Antibody Fv variants against a RidA family protein

The binder covers a mostly helical surface on a RidA family protein from Pseudomonadota, where small hydrophobic side chains lie among polar and charged ones. All structures and binding outcomes here are computed predictions, not measurements.

Target sequence: MNKQHSTGIAEHVGRYADAVEAPAGSRWLYTAGTPGMRADGTLPSDITGQTELAWSNIMTALDKAGMTAADIVKMTHYLVNPADLAACVAVRSRVLGELRPASMLMVVAALPRPDFLVEVEVVAARAAT

Starting Fv: VH: QVQLVQSGAEVKKPGASVKVSCKGSGYIIKDYYTHWVRQAPGQRLEWIGEISPGFRTRKYNQKFKGRVTLTVDISASTAYMELSSLRSEDTAVYYCARELMIGPHVFFDIWGQGTLVTVSS VL: DVVMTQSPLSLPVTPGEPASISCRSSQSLESGLGIAQLNWYLQKPGQSPQLLIYGVSNRASGVPDRFSGSGSGTDFTLKISRVEAEDVGVYYCMQMNHSPYTFGQGTKVEIK

Predicted starting complex, target first:
């Protein structure tokens, strides 16, 4: 079972763990940077729609690996507009509920395509059984 | 046009189960939370639970103590609410609703027409 | 559970006059994001609820500007600047900050 550790910082900042430790012998899943893209290659025009689809795409990746959101140890959100922070964090909170992976969120100069408002990547770990 | 159409009224005996359907059109049901809410005669609206196929989540009001099951048939674009071990106090109009998020805000933008479930001995 | 308390429960109004509905929550509606998920719905006679206001103060599409919402923390208000005949029905506040999500008792608005 993945173990959360507190440094006392996250409680002042947001809903995430300061650190998450995976057990020895865990199997790992690394997603690519995941845009809010539908299977047909189209995207919603707004940050909320794109963030929701990015997380839906991540959930599909977890399913294919026999994992769930509870197995996420680290999540990273990349945005291009600081005004989008609140909406992006709201989607994250809605999707994860009480789950608290380690988290990074940053605003970058650009993503690979101009229509990408956000990309999300996760690292997940599940203990061997 | 986004629309939610529910199954027709039902009359049930105490102890039975009911399964109400909610067909969504004009959108991809997998990508949204669907909520269930009921209204007993003369009473306030009461939230029953939520389901999102895309986010792999189900959440229930604990008041129903495992009597409620929410499912979605993605290919039929239809959500279902099943309520078991029916009691007379379960007599109500049952609504489905779609959750929409705009910016950081969440709300129900479209509601079904409601399904009357009557539980009588 | 968060208890939502509306006042008044019955509100007879003269057409053209203002109306005000209070909604109080038993807990603060500012979650970890600091955003109150406080919504207002209108249920007209014989109809399903329909959205009026979301996120305390944002009017839903097609809702006239005579409707406005305000408030924070535990105290919220819906105002109708000039009541019209089409505004009759039961008004509900709803919170989505704390599971289970809960509604107020409703305020029945009627024309005198």
């Amino acid at each position: 079972m993945n173990k959360q550790h507190s440094t006392g910082i996250a409680e002042h900042v947001g809903r995430y763990a300061d650190a998450v430790e995976a057990p020895a012998g865990s199997r790992w899943l690394y997603t690519a940077g995941t845009p809010g893209m539908r299977a047909d290659g189209t995207l919603p025009s707004d940050i909320t729609g794109q963030t929701e689809l990015a997380w839906s795409n991540i959930m599909t990746a977890l399913d294919k690996a026999g994992m769930t959101a509870a197995d996420i140890v680290k999540m990273t959100h990349y945005l291009v507009n600081p005004a989008d922070l609140a909406a992006c964090v709201a989607v994250r909170s809605r999707v994860l509920g009480e789950l608290r992976p380690a988290s990074m969120l940053m605003v970058v100069a650009a993503l690979p395509r101009p229509d990408f408002l956000v990309e999300v990547e996760v690292v997940a770990a599940r203990a061997a059984t | 046009q986004v629309q939610l159409v529910q199954s027709g009224a039902e009359v049930k005996k105490p102890g039975a189960s009911v399964k109400v359907s909610c067909k969504g059109s004009g959108y991809i049901i997998k990508d949204y939370y669907t909520h269930w809410v009921r209204q007993a005669p003369g009473q306030r609206l009461e939230w029953i639970g939520e389901i999102s196929p895309g986010f792999r989540t189900r959440k229930y009001n604990q008041k129903f103590k495992g009597r409620v099951t929410l499912t979605v048939d993605i290919s039929a674009s239809t959500a279902y609410m099943e309520l078991s071990s029916l009691r007379s106090e379960d007599t109500a109009v049952y609504y489905c609703a779609r959750e929409l998020m705009i910016g950081p805000h969440v709300f129900f933008d479209i509601w079904g027409q409601g399904t009357l479930v009557t539980v009588s001995s | 559970d968060v208890v939502m308390t509306q006042s008044p429960l019955s509100l007879p109004v003269t057409p053209g006059e203002p109306a005000s509905i209070s909604c109080r929550s038993s807990q603060s509606l500012e979650s970890g994001l600091g955003i109150a998920q406080l919504n207002w719905y209108l249920q007209k006679p014989g109809q399903s609820p329909q959205l009026l206001i979301y996120g305390v103060s944002n009017r839903a599409s097609g809702v006239p500007d005579r409707f406005s919402g305000s408030g924070s923390g535990t105290d919220f208000t819906l105002k109708i600047s000039r009541v019209e005949a089409e505004d009759v029905g039961v008004y509900y506040c709803m919170q989505m900050n704390h599971s289970p999500y809960t509604f107020g008792q409703g305020t029945k608005v009627e024309i005198k």

Binder residues carry H: for the heavy chain or L: for the light chain, and target residues have no prefix. Numbering runs sequentially along each chain. Each variant is built on and compared with the baseline, the best design up to that point.

In the starting model, H:Glu50 and H:Glu99 form salt bridges with Arg94, while H:Tyr33 and H:Met101 lie against it. H:Phe55 rests on Glu52, Trp55, Ser56 and Val95, and H:Arg56 pairs with Asp63. L:Leu33 covers Val89 and Ala90.

In terms of predicted binding, L:G32E makes the binder superior to the starting design. The glycine in CDR-L1 has no lasting contact with the target. Glutamate reaches Gly14, Arg15 and Val89, forms a salt bridge with Arg92, and hydrogen-bonds to Ser93 and the Arg15 backbone. An acid plausibly suits a spot flanked by arginines. This variant becomes the baseline.

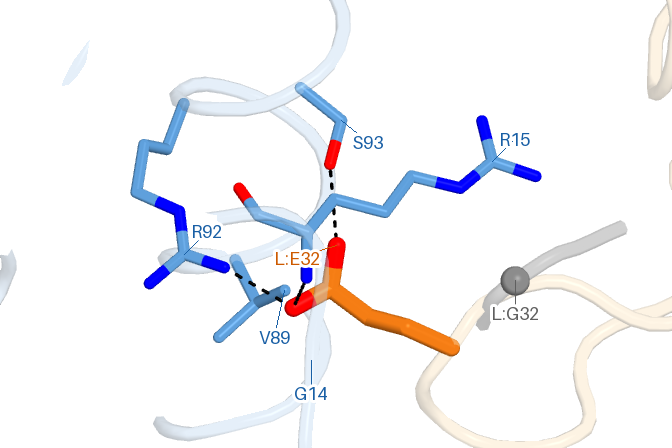
L:G32E beside Gly14, Arg15, Val89, Arg92 and Ser93, with the old side chain in gray, the new one in orange and target residues in blue. These views use one predicted model apiece and draw its polar contacts as dashes; only those that persist from model to model count as bonds in the text.

With L:E32R present, the binder's hold is expected to loosen. Arginine gives up the glutamate's contacts for a hydrogen bond to the Glu11 backbone, and its positive charge is probably unwelcome near Arg15 and Arg92. The baseline keeps L:Glu32.

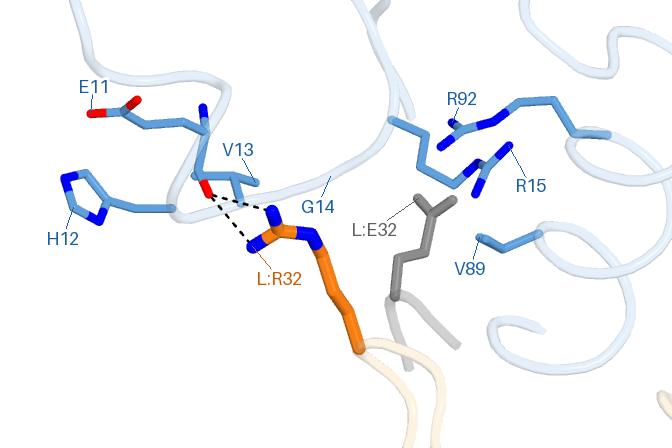
L:E32R with Glu11 through Arg15, Val89 and Arg92.

The next change is H:G54S with L:G34I, and its modelled effect is a tighter hold. In CDR-H2, serine only grazes Ser56 and Met59, as glycine does. In CDR-L1, isoleucine lies against the loop residue Arg15, where glycine offers no stable contact. The L:Asn97 backbone gains a hydrogen bond to Arg15 and H:Val106 meets Arg94, while L:Glu32 lets go of Arg15 and H:His35 loses its hydrogen bond to Arg94. Neither mutation can be credited alone, and both are carried forward.

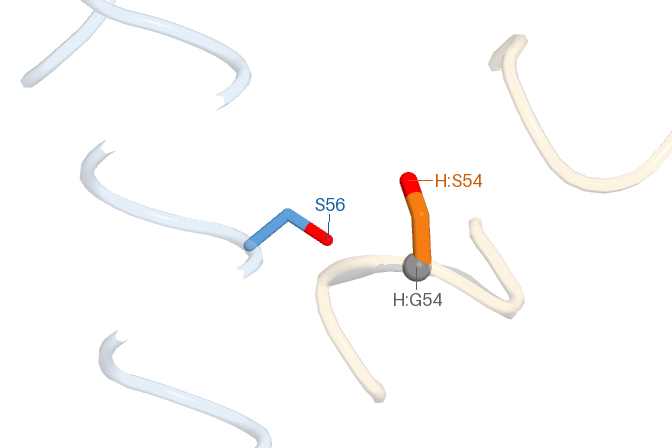
H:G54S next to Ser56.

What L:I34T does to computed binding is essentially nothing. The smaller, polar threonine loses touch with Arg15, and the hydrogen bond from L:Asn97 goes too, suggesting that these contacts contribute little. L:Ile34 stays.

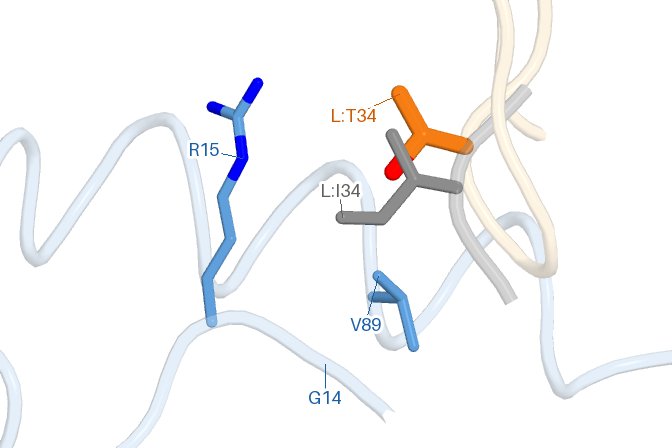
L:I34T with Gly14, Arg15 and Val89.

For predicted binding, L:I34L puts the binder on par with the baseline. Leucine keeps the contact with Arg15 and also reaches Val89, without evident benefit. The position seems tolerant of side-chain shape, and isoleucine is retained.

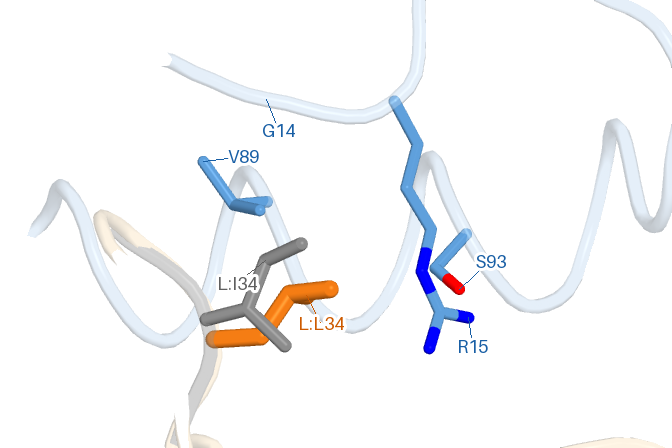
L:I34L with Gly14, Arg15, Val89 and Ser93.

When H:M101D and L:N97E are present, the hold is predicted to loosen greatly. In the baseline, the CDR-H3 methionine nestles against Thr48, Ala90, Val91 and Arg94, and the CDR-L3 asparagine bonds to Arg15 through its backbone. The variant cannot be placed reliably on the target, so its contacts are unknown. Burying a short, charged aspartate on that largely nonpolar patch could be costly, but the light-chain mutation may share the blame. Neither is kept.

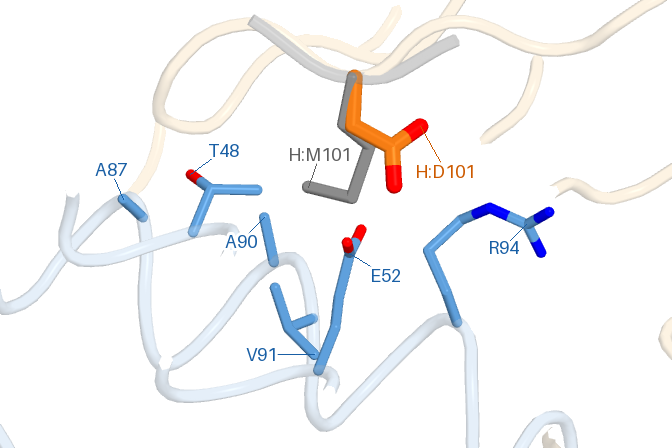
H:M101D with Thr48, Glu52, Ala87, Ala90, Val91 and Arg94.

The change H:K59R has the computed effect of tightening the hold. The CDR-H2 lysine merely brushes Gly97 and Glu98, whereas arginine hydrogen-bonds to the backbones of Arg94 and Val95. Elsewhere, L:Leu33 picks up Leu85. Arginine's broad guanidinium group is well suited to backbone carbonyls, which apparently outweighs the like charge of nearby Arg94. H:Arg59 joins the baseline.

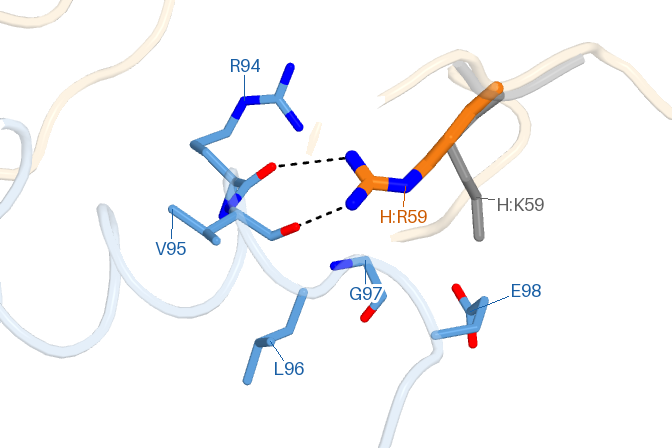
H:K59R alongside Arg94 through Glu98.

What H:E99A does to predicted binding is reduce it sharply. The CDR-H3 glutamate lies against Arg94 and forms a salt bridge with it, while alanine hardly reaches it. H:Met101 also loses Arg94, and new contacts from H:His35 and H:Phe55 do not compensate. Because this mutation is made alone, it points to the charge pair as a major support of the interface. H:Glu99 stays.

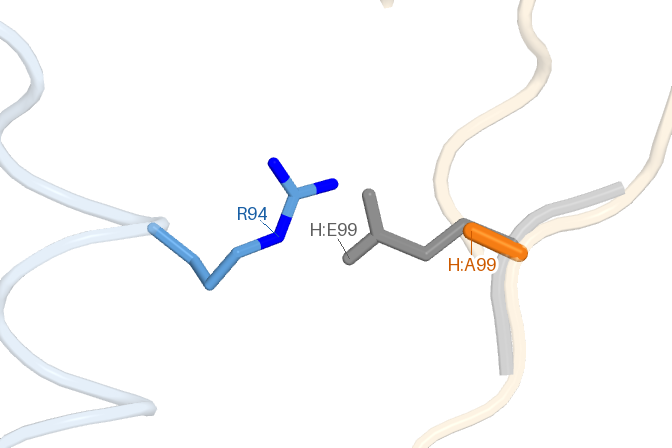
H:E99A facing Arg94.

In modelled binding, H:R56L with H:E99W makes the binder far inferior to the baseline. Leucine replaces the CDR-H2 arginine that lies on Met59 and pairs with Asp63, and bulky tryptophan replaces an acidic partner of Arg94. No dependable bound arrangement emerges. Neither new residue can form a salt bridge, a likely cause, although losing H:Glu99 could suffice by itself. Both mutations are dropped.

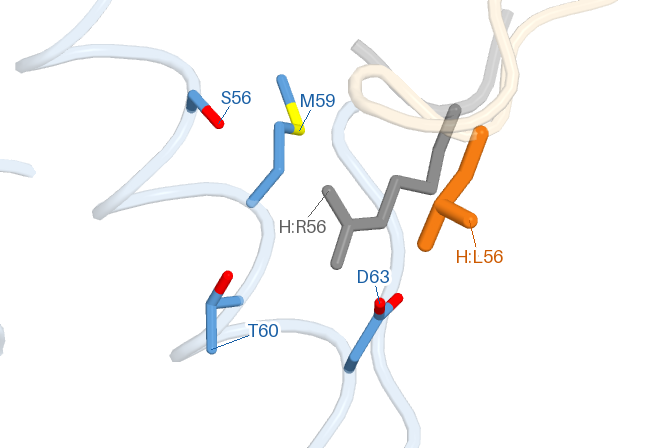
H:R56L laid onto the earlier design's pose, with Ser56, Met59, Thr60 and Asp63.

With L:H98Y in place, the binder's grip is expected to stay about the same. Histidine and tyrosine both hydrogen-bond to Arg15 from CDR-L3. The larger ring also leans on that arginine, while L:Leu33 loses Leu85, so small gains and losses may cancel. The baseline keeps L:His98.

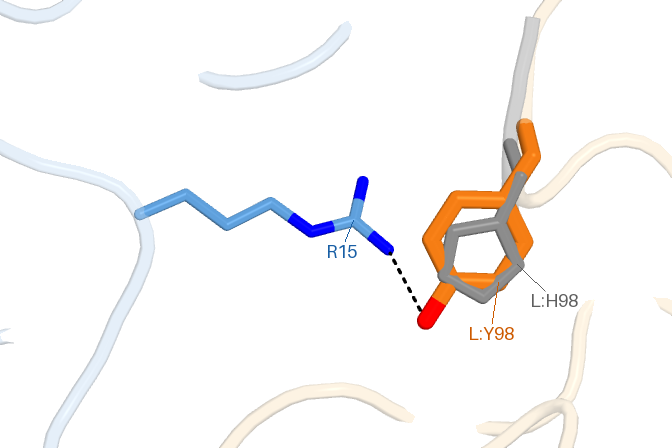
L:H98Y beside Arg15.

Another variant combines H:F55W, H:R59T and H:E99L, and the predicted effect is a much looser hold. It enlarges the ring resting on Glu52 and Val95, removes the arginine bonded to the target backbone, and makes an acidic partner of Arg94 nonpolar. Its placement is too uncertain to assign new contacts. The result fits the other replacements of H:Glu99, so it says little about the accompanying mutations. None is carried forward.

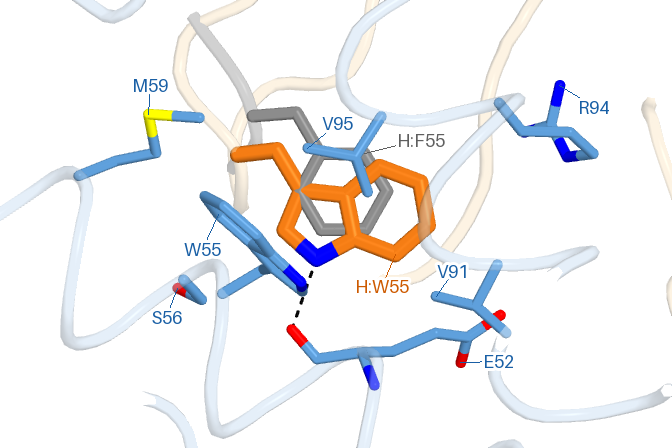
H:F55W with Glu52, Trp55, Ser56, Met59, Val91, Arg94 and Val95.

What H:Y33F, H:S54N and L:E32L together do to computed binding is improve it. In CDR-H1, phenylalanine still lies against Arg94 but lacks tyrosine's hydrogen bond to its backbone. Asparagine, like serine, only skims Ser56 and Met59. L:Glu32 by now makes just a glancing contact with Val13, and leucine settles against that residue. H:Met101 loses contact with Arg94. The hydrophobic match at Val13 may help, but the contacts do not clearly explain the gain or assign it to any one mutation. All three enter the baseline.

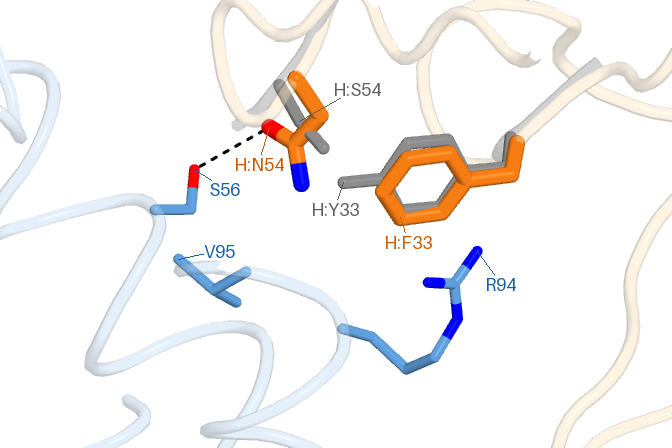
H:Y33F and H:S54N with Ser56, Arg94 and Val95.

In predicted binding, the combination of H:R59K, H:P104E and L:I34D leaves the binder inferior to the baseline. Lysine gives up the backbone hydrogen bonds to Arg94 and Val95. Glutamate in CDR-H3 covers Ala86 and Ala87 as proline does, and aspartate stays against Arg15 while adding a salt bridge. H:Met101 regains Arg94. Undoing the earlier arginine gain probably hurts, and a charge beside the alanines may too. The baseline is unchanged.

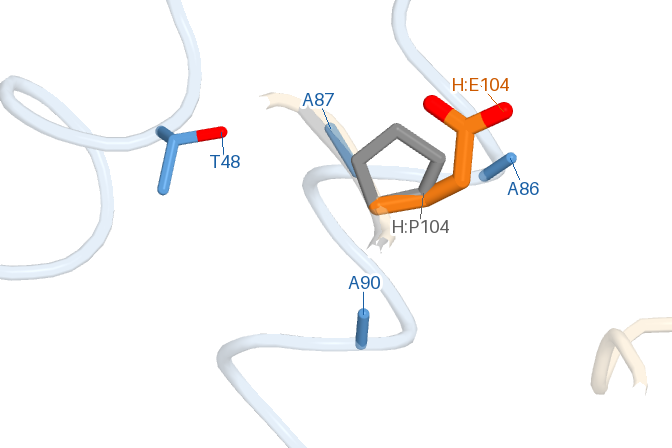
H:P104E with Thr48, Ala86, Ala87 and Ala90.

Given L:S31K and L:Y101H, the hold is expected to remain about level. In CDR-L1, serine has no persistent contact, while lysine lies along Val13 and Gly14 and hydrogen-bonds to the Glu11 and Gly14 backbones. L:Leu33 and L:Ile34 also engage this stretch, though L:Leu33 leaves Leu85. In CDR-L3, histidine loses tyrosine's hydrogen bond to Arg94. The mutations may offset each other or each matter little, and neither is adopted.

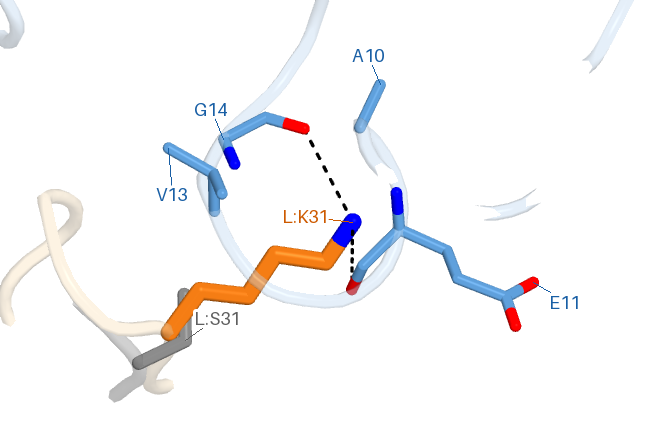
L:S31K with Ala10, Glu11, Val13 and Gly14.

The best design overall differs from the start by H:Y33F, H:G54N, H:K59R, L:G32L and L:G34I. It is predicted to bind far better than the start, with a confidently modelled interface.

Final Fv: VH: QVQLVQSGAEVKKPGASVKVSCKGSGYIIKDYFTHWVRQAPGQRLEWIGEISPNFRTRRYNQKFKGRVTLTVDISASTAYMELSSLRSEDTAVYYCARELMIGPHVFFDIWGQGTLVTVSS VL: DVVMTQSPLSLPVTPGEPASISCRSSQSLESLLIIAQLNWYLQKPGQSPQLLIYGVSNRASGVPDRFSGSGSGTDFTLKISRVEAEDVGVYYCMQMNHSPYTFGQGTKVEIK

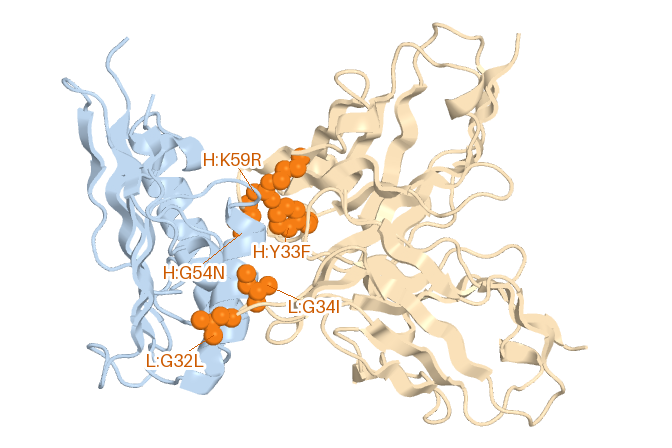
The whole final complex, with the target in pale blue, the binder in pale orange and side chains that differ from the start as orange spheres.

The predictions favor a binder built around Arg94. The clearest preferences are glutamate at H:99 to pair with its charge and arginine at H:59 to bond with the backbone there. H:Glu50, an aromatic ring at H:33, H:Val106 and L:Tyr101 complete its surroundings. On the neighboring helical surface, the models place nonpolar H:Phe55, H:Met101, H:Pro104 and L:Leu33, and pair H:Arg56 with Asp63, though none of these is tested alone.

Near Val13 and Arg15, the favored design has leucine at L:32, while L:34 accepts isoleucine, leucine or threonine and L:98 accepts histidine or tyrosine. Extra contacts here do not reliably improve predicted binding. The predictions argue against arginine at L:32, lysine at H:59, possibly acids on the nonpolar patch under CDR-H3, and above all the loss of the acid at H:99.